User: The target is a pentapeptide repeat-containing protein from Verrucomicrobiaceae.

Target sequence: MADVPANGSLQTSETFRENWSDRTVGRVEFCGCEFRNCTFERTVFSDCSFEDCLFDTCDLTLAGIVGSSFSSVTFRNCKLHGIAWHKVGFSFDASFLDSQLDYSSFFGMKLNKIRFTGSRLKEVTFVDAVAREADFSRCEFKDTVFLQTDLSRADFTGARNYAIDVRENQVKGAKFDLPEAVSLLSSFGIRIV

Starting binder: SELEEAIADLEELAKKNPEARDELRKKIAMLKKGKGNWSLFVRLGVFAIDASRGTADAKRIKSSVRRAIRVRADQVEKEGFDPLAD

This is the structural model for those sequences.
Amino acid sequence: MADVPANGSLQTSETFRENWSDRTVGRVEFCGCEFRNCTFERTVFSDCSFEDCLFDTCDLTLAGIVGSSFSSVTFRNCKLHGIAWHKVGFSFDASFLDSQLDYSSFFGMKLNKIRFTGSRLKEVTFVDAVAREADFSRCEFKDTVFLQTDLSRADFTGARNYAIDVRENQVKGAKFDLPEAVSLLSSFGIRIV
Amino acid sequence: SELEEAIADLEELAKKNPEARDELRKKIAMLKKGKGNWSLFVRLGVFAIDASRGTADAKRIKSSVRRAIRVRADQVEKEGFDPLAD
Repeated sequence: MADVPANGSLQTSETFRENWSDRTVGRVEFCGCEFRNCTFERTVFSDCSFEDCLFDTCDLTLAGIVGSSFSSVTFRNCKLHGIAWHKVGFSFDASFLDSQLDYSSFFGMKLNKIRFTGSRLKEVTFVDAVAREADFSRCEFKDTVFLQTDLSRADFTGARNYAIDVRENQVKGAKFDLPEAVSLLSSFGIRIV
Repeated sequence: SELEEAIADLEELAKKNPEARDELRKKIAMLKKGKGNWSLFVRLGVFAIDASRGTADAKRIKSSVRRAIRVRADQVEKEGFDPLAD
């Protein structure tokens, strides 16, 4: 196992295949880097910067990202359980493709046009968030909460098992397909058999 | 704390709302036993907001729940954020 990058270092156009579980990575700038088949369980990325990075088939279960910034970052086929995304630093521009984000939090975040395409969202929290035009297409939801969240023009086509109270969230212009969309009627207290 | 205040508000809601009483008390009891994972806490809040709808307390309950959720969200670093705990 290689040591983690030195604090304050700059990593450019590197491809990582590492296990940094339980390690702290502090104040590292990653530019144009790829992380492939990495294991980052409980890794703490403290005040790091990720720019134009790809995480492909990585495990970031319970990773810490406090103060870290994400610009043009893609997570593909990743396990991202239990991450408090609301603790990011200045910027958050990431996409989650075919990934698992169970138990993660997006509390209070601005997530306009964010992509969760094909991802599993079990017990994820969107409270006081702004997710206009967000792509939730083909997502598999389970017990995910939307409260006081702006989902205007968001895309839920092909998504399953969402529970959205239209009286507590903004859904104007959002796309839903049948038959799953009938679940939105339950917010009016009717029973759908 | 604001978390304790929110729980007290939810206990009062349970006294006033027989239809939601059993479910509210069950979830509150789980939280008091130290089973306070993030997801359970947020879902209890949403249930309480729904149960208070149309009552004189609706605005107060929603405000109290949202404050408690914000406080819990801010605590992640200090308490450790393990959504699978319990």

All structures and binding changes here are computed predictions, not experimental observations.

What happens on changing the binder's alanine 20 to valine, alanine 51 to lysine and lysine 78 to arginine?

Advisor: Predicted binding is essentially unchanged, so the starting binder remains the parent sequence. Positions 20 and 51 make no lasting target contact before or after, and Arg78 only grazes target Gly64.

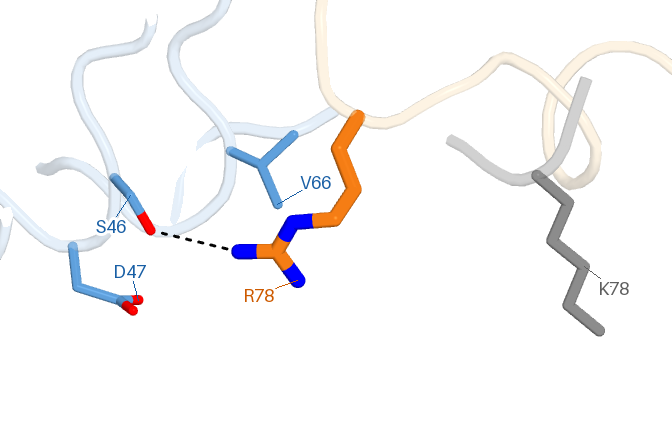
Lysine 78 to arginine, with the old side chain gray, the new one orange, and target Ser46, Asp47 and Val66 blue. Dashes in these pictures mark polar contacts in a single prediction; the text follows the consensus of the predictions, so the two can differ.

User: What about arginine 66 to phenylalanine, isoleucine 69 to serine and leucine 84 to methionine?

Advisor: This mutant is predicted to impair binding severely. In the parent sequence, Arg66 forms a salt bridge with target Asp128, while Ile69 and Leu84 rest against target Phe107 and Tyr103, respectively. The mutant cannot be placed reliably, but losing charge pairing and hydrophobic packing could explain the result.

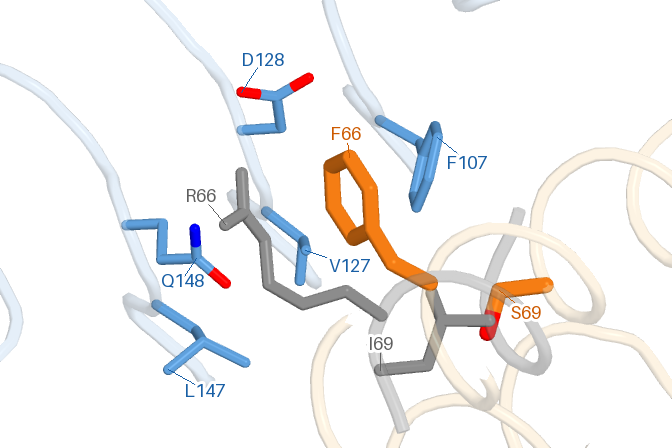
Arginine 66 to phenylalanine and isoleucine 69 to serine, with target Phe107 and Asp128.

User: And arginine 53 to threonine, arginine 66 to phenylalanine and valine 76 to leucine?

Advisor: These are predicted to diminish binding greatly. No dependable complex emerges, but neutral replacements cannot keep the salt bridges from loop residue Arg53 to target Asp165 and Glu168, or from Arg66 to target Asp128. Val76 has little contact to lose.

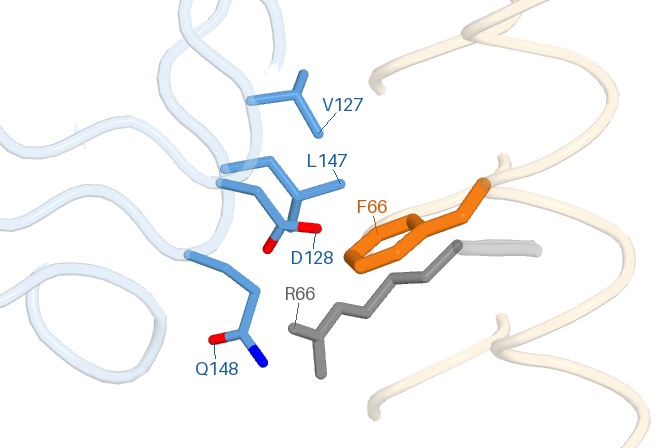
Arginine 66 to phenylalanine, with target Asp128 and Gln148.

User: How about valine 42 to lysine, isoleucine 69 to asparagine and glutamate 77 to leucine?

Advisor: The combination is predicted to impair binding sharply, and its placement is uncertain. Val42, on helix 3, normally sits against target Thr125 and Val145. Putting a charge there and a polar amide beside target Phe107 probably suits neither surface.

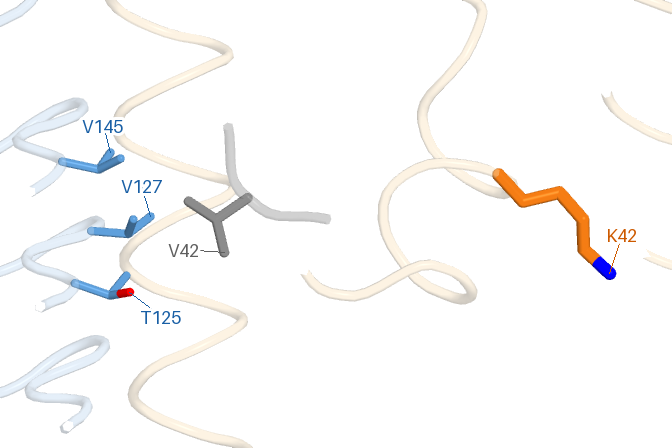
Valine 42 to lysine, with target Thr125, Val127 and Val145.

User: What about alanine 8 to glutamate, leucine 40 to tyrosine and lysine 78 to arginine?

Advisor: This mutant is predicted to improve binding and becomes the parent sequence. Unlike lysine, loop residue Arg78 hydrogen-bonds to the target backbone at Arg42 and Leu62, although Leu84 leaves target Tyr103. Positions 8 and 40 have no stable contacts. The same arginine brings no gain in the first mutant, so it cannot take sole credit.

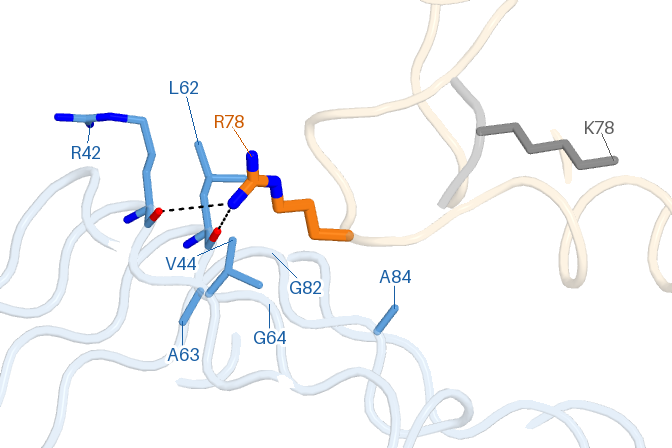
Lysine 78 to arginine, with target Arg42 and Leu62.

User: And lysine 27 to methionine with serine 64 to threonine?

Advisor: Together they are predicted to boost binding greatly, and both join the parent sequence. Neither position, on helices 2 and 4, contacts the target steadily, so direct contacts don't explain the gain. Elsewhere, Ile69 gains packing against target Val127 and Arg78 against target Arg42, while Arg43 loses target Asp143.

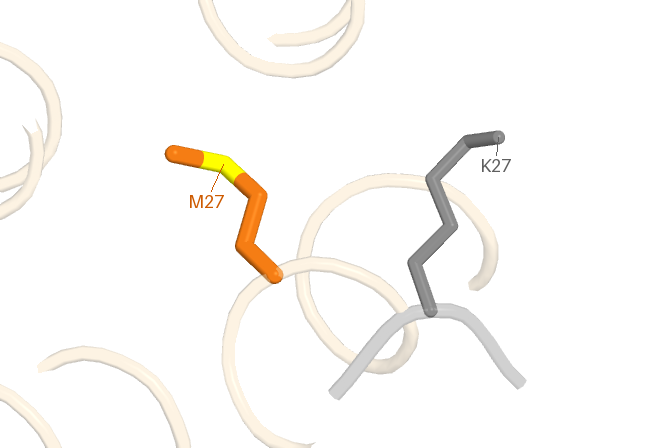
Lysine 27 to methionine, with no target residue near enough to draw.

User: What do aspartate 74 to tyrosine and proline 83 to histidine do?

Advisor: They are predicted to diminish binding substantially. Position 74 keeps its backbone hydrogen bond to target Lys87, and position 83 still meets target Tyr103. However, Arg78 and Asp82 lose packing against target Leu62, and Phe81 against target Ser105. Proline's rigidity may help shape this loop.

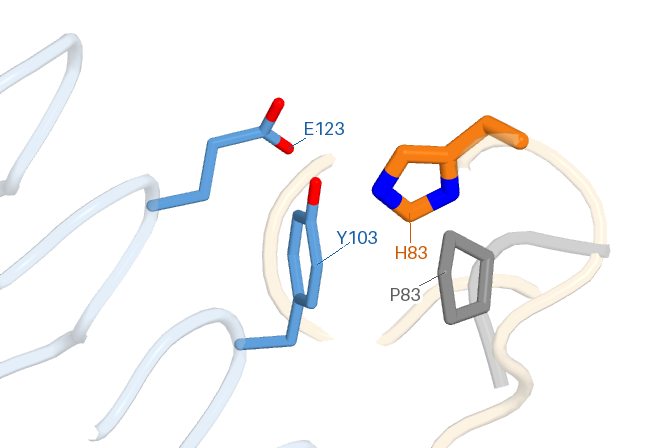
Proline 83 to histidine, with target Tyr103 and Glu123.

User: How about valine 46 to aspartate, arginine 66 to leucine and phenylalanine 81 to valine?

Advisor: This set is predicted to impair binding heavily. Leu66 lies against target Leu147 and Gln148 but forfeits the salt bridge. Phe81 covers target Gly82, Ala84 and Ser105, whereas valine reaches only the glycine. Asp46 also brings a probably unfavorable charge against target Val145.

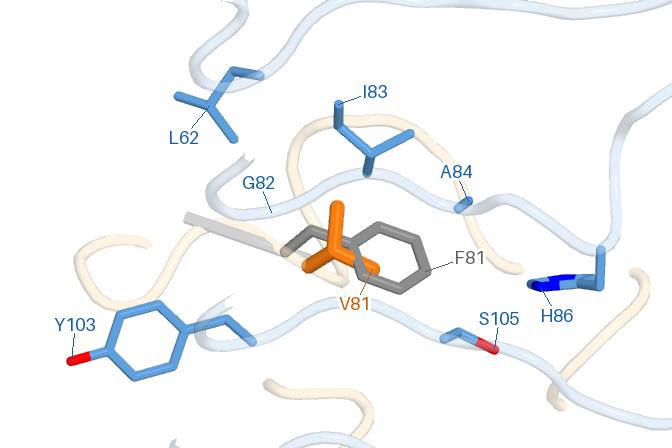
Phenylalanine 81 to valine, with target Gly82, Ala84 and Ser105.

User: And arginine 43 to lysine, arginine 70 to methionine and phenylalanine 81 to tyrosine?

Advisor: These changes are predicted to diminish binding sharply. Lys43 lacks arginine's salt bridge to target Glu123, while Met70 retains contact with target Phe107. Tyr81 adds a hydrogen bond to target Tyr103's backbone, but Ala73 and Arg78 lose theirs to target His86 and Arg42, suggesting a costly rearrangement.

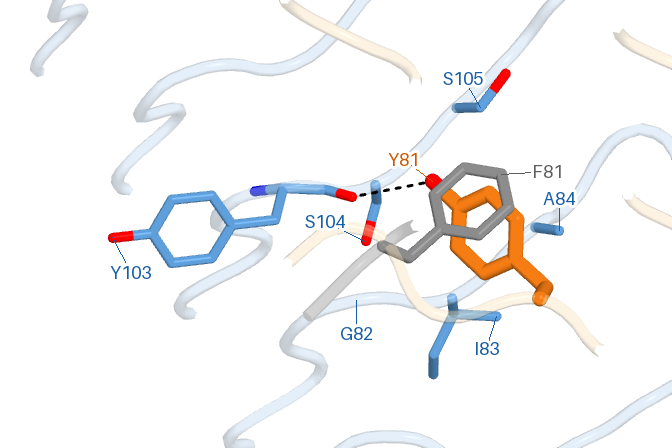
Phenylalanine 81 to tyrosine, with target Gly82, Ala84 and Tyr103.

User: What about arginine 66 to asparagine with isoleucine 69 to glutamate?

Advisor: The pair is predicted to impair binding severely, leaving no trustworthy bound arrangement. Helix 4 presumably suffers from losing its salt bridge to target Asp128 and presenting a carboxylate to the target's hydrophobic Phe107 and Val127.

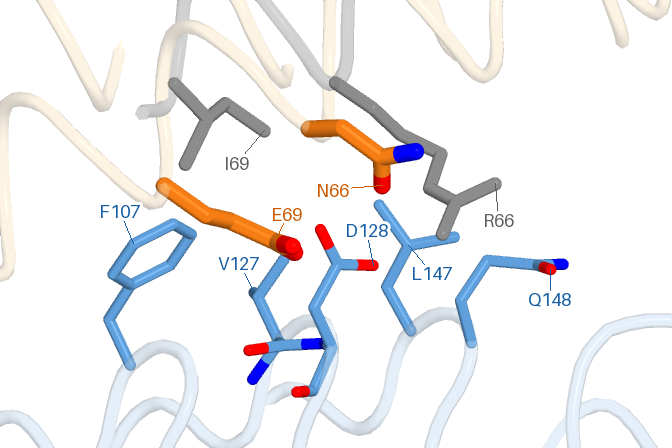
Arginine 66 to asparagine and isoleucine 69 to glutamate, with target Phe107, Val127 and Asp128.

User: And alanine 58 to serine, isoleucine 69 to phenylalanine and arginine 78 to proline?

Advisor: That mutant is predicted to diminish binding greatly. Phe69 keeps isoleucine's contacts and adds target Leu147, and position 58 stays out of contact. The loop may be responsible: Pro78 cannot donate arginine's hydrogen bond and meets target Val66 instead, while Val76 loses its backbone bond to target Lys87.

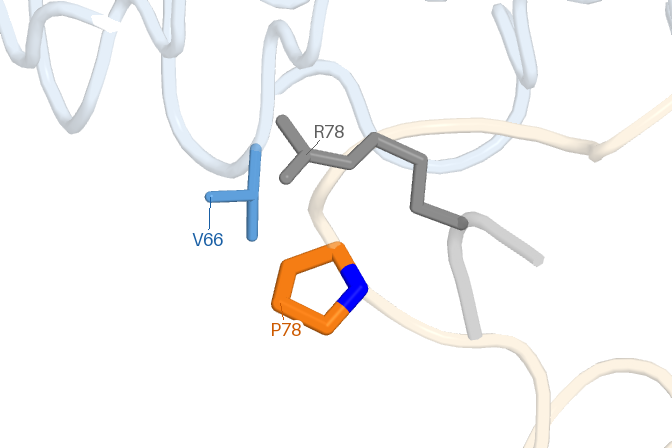
Arginine 78 to proline, with target Val66.

User: What do arginine 70 to tyrosine and phenylalanine 81 to leucine do?

Advisor: They are predicted to impair binding, though less drastically. Tyr70 stays against target Phe107 and adds a hydrogen bond to target Asp128. Leu81 keeps target Gly82 and Ala84 but misses Ser105, suggesting that leucine only partly replaces the flat ring.

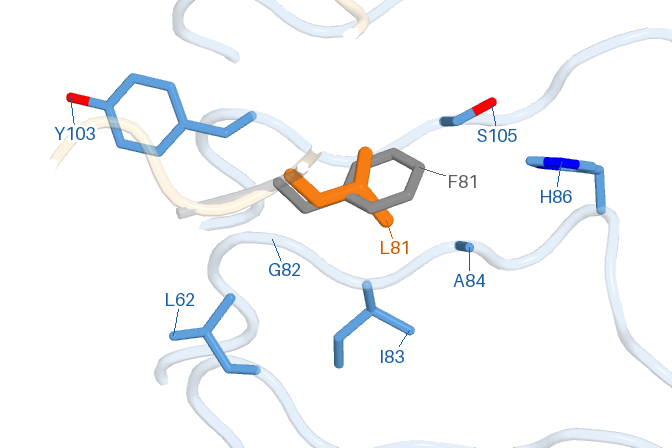
Phenylalanine 81 to leucine, with target Gly82, Ala84 and Ser105.

User: How about serine 39 to asparagine, arginine 78 to tryptophan and phenylalanine 81 to valine?

Advisor: Collectively, they are predicted to diminish binding strongly. Asn39 gains a hydrogen bond to target Glu123's backbone, but Val81 disengages. Trp78 abandons target Arg42 and Leu62 for Ala84, His86, Lys87 and Ser105, partly occupying Phe81's former site, apparently without compensating.

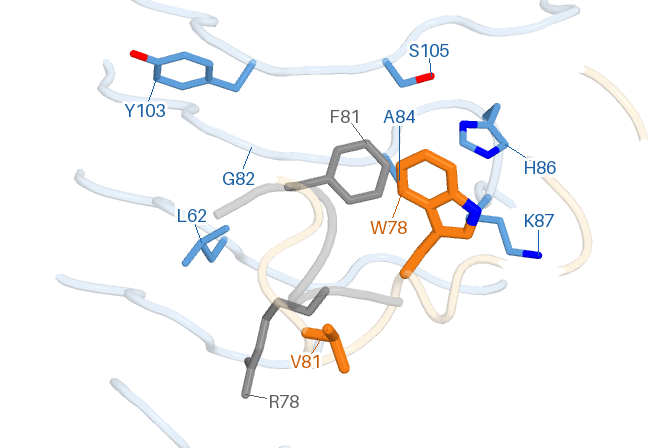
Arginine 78 to tryptophan and phenylalanine 81 to valine, with target Ala84, His86 and Ser105.

User: And tryptophan 38 to phenylalanine, arginine 66 to leucine and arginine 78 to glutamate?

Advisor: This mutant is predicted to impair binding greatly. Phe38 still meets target Ser105 but loses Phe107 and, lacking tryptophan's ring nitrogen, the hydrogen bond to target Thr125. Leu66 cannot pair with target Asp128, and Glu78 loses steady contact. Each loss could contribute.

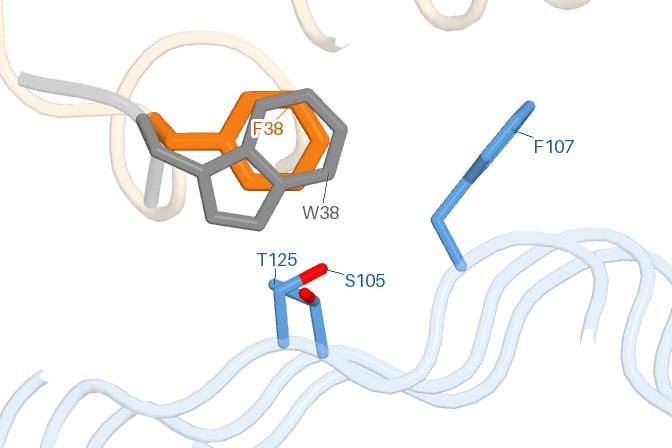
Tryptophan 38 to phenylalanine, with target Ser105, Phe107 and Thr125.

User: What about arginine 53 to aspartate, arginine 66 to asparagine and aspartate 82 to threonine?

Advisor: These are predicted to diminish binding severely. Both arginines' salt bridges become impossible, and Asp53 may repel target Asp165 and Glu168. The geometry is too uncertain to tell whether position 82 still meets target Leu62.

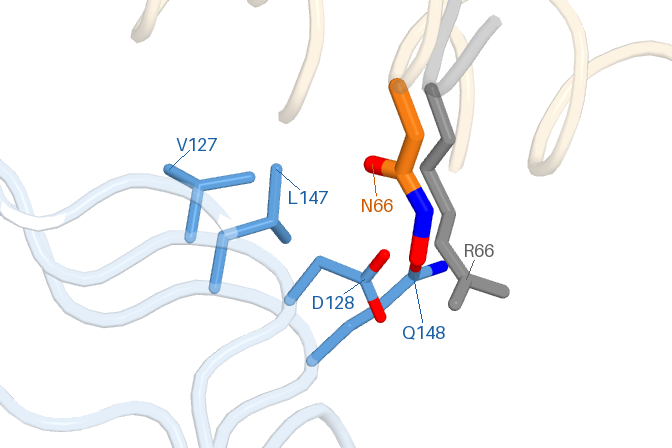
Arginine 66 to asparagine, with target Asp128 and Gln148.

User: And arginine 66 to alanine, arginine 78 to tyrosine and phenylalanine 81 to asparagine?

Advisor: The combination is predicted to impair binding sharply. Ala66 loses the salt bridge and merely brushes target Gln148. Tyr78 moves to target Ala63 and Gly64 without arginine's hydrogen bond, and Asn81 shifts to target Tyr103, probably loosening the loop's hold.

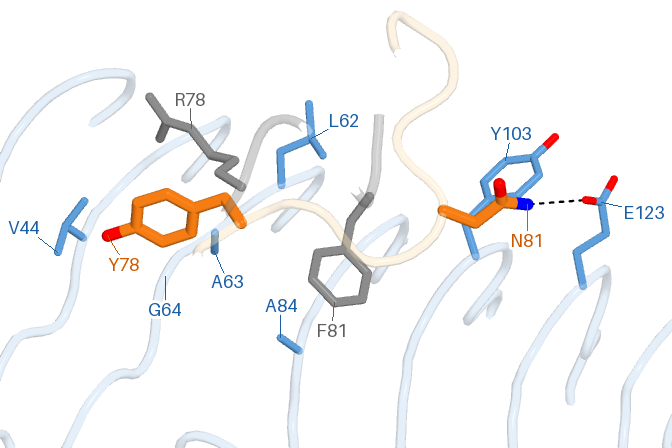
Arginine 78 to tyrosine and phenylalanine 81 to asparagine, with target Ala63, Gly64 and Tyr103.

User: Which design comes out best?

Advisor: It is the parent sequence carrying alanine 8 to glutamate, lysine 27 to methionine, leucine 40 to tyrosine, serine 64 to threonine and lysine 78 to arginine. Together these are predicted to boost binding greatly over the start, with a confidently modelled interface.

Final binder: SELEEAIEDLEELAKKNPEARDELRKMIAMLKKGKGNWSYFVRLGVFAIDASRGTADAKRIKSTVRRAIRVRADQVEREGFDPLAD

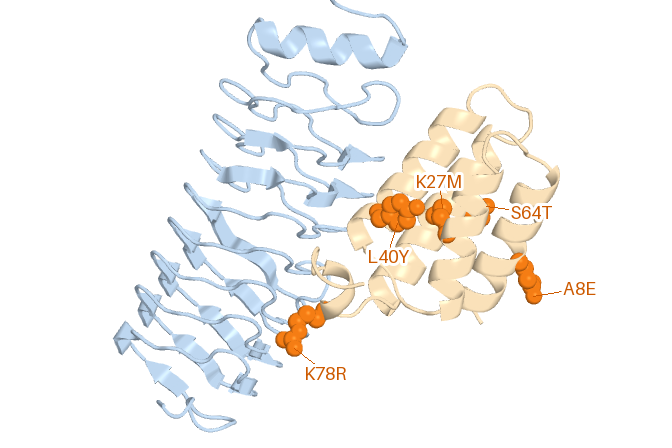
The final complex, with the target pale blue, the binder pale orange and side chains differing from the start as orange spheres.

User: What does this target want from a binder?

Advisor: Every mutant combines changes, so individual preferences are inferences. The predictions favor a hydrophobic center, with Trp38, Val42, Ile49 and Ile69 covering target Phe107, Val127, Val145 and Leu147, and the tryptophan hydrogen-bonding to target Thr125. Around it they favor positive charges: Arg43 for target Glu123, Arg66 for target Asp128, and Arg53 and Lys62 for the target's Asp165 and Glu168 patch.

In the binder's loop, they favor Arg78 as a hydrogen-bond donor, phenylalanine at 81 and probably proline at 83. Glu8, Met27, Tyr40 and Thr64 accompany the predicted gains despite lacking steady contacts. The predictions argue against neutralizing or reversing the salt-bridging arginines, putting polar or charged side chains at 42 or 69, and shrinking Phe81, even when new contacts appear elsewhere.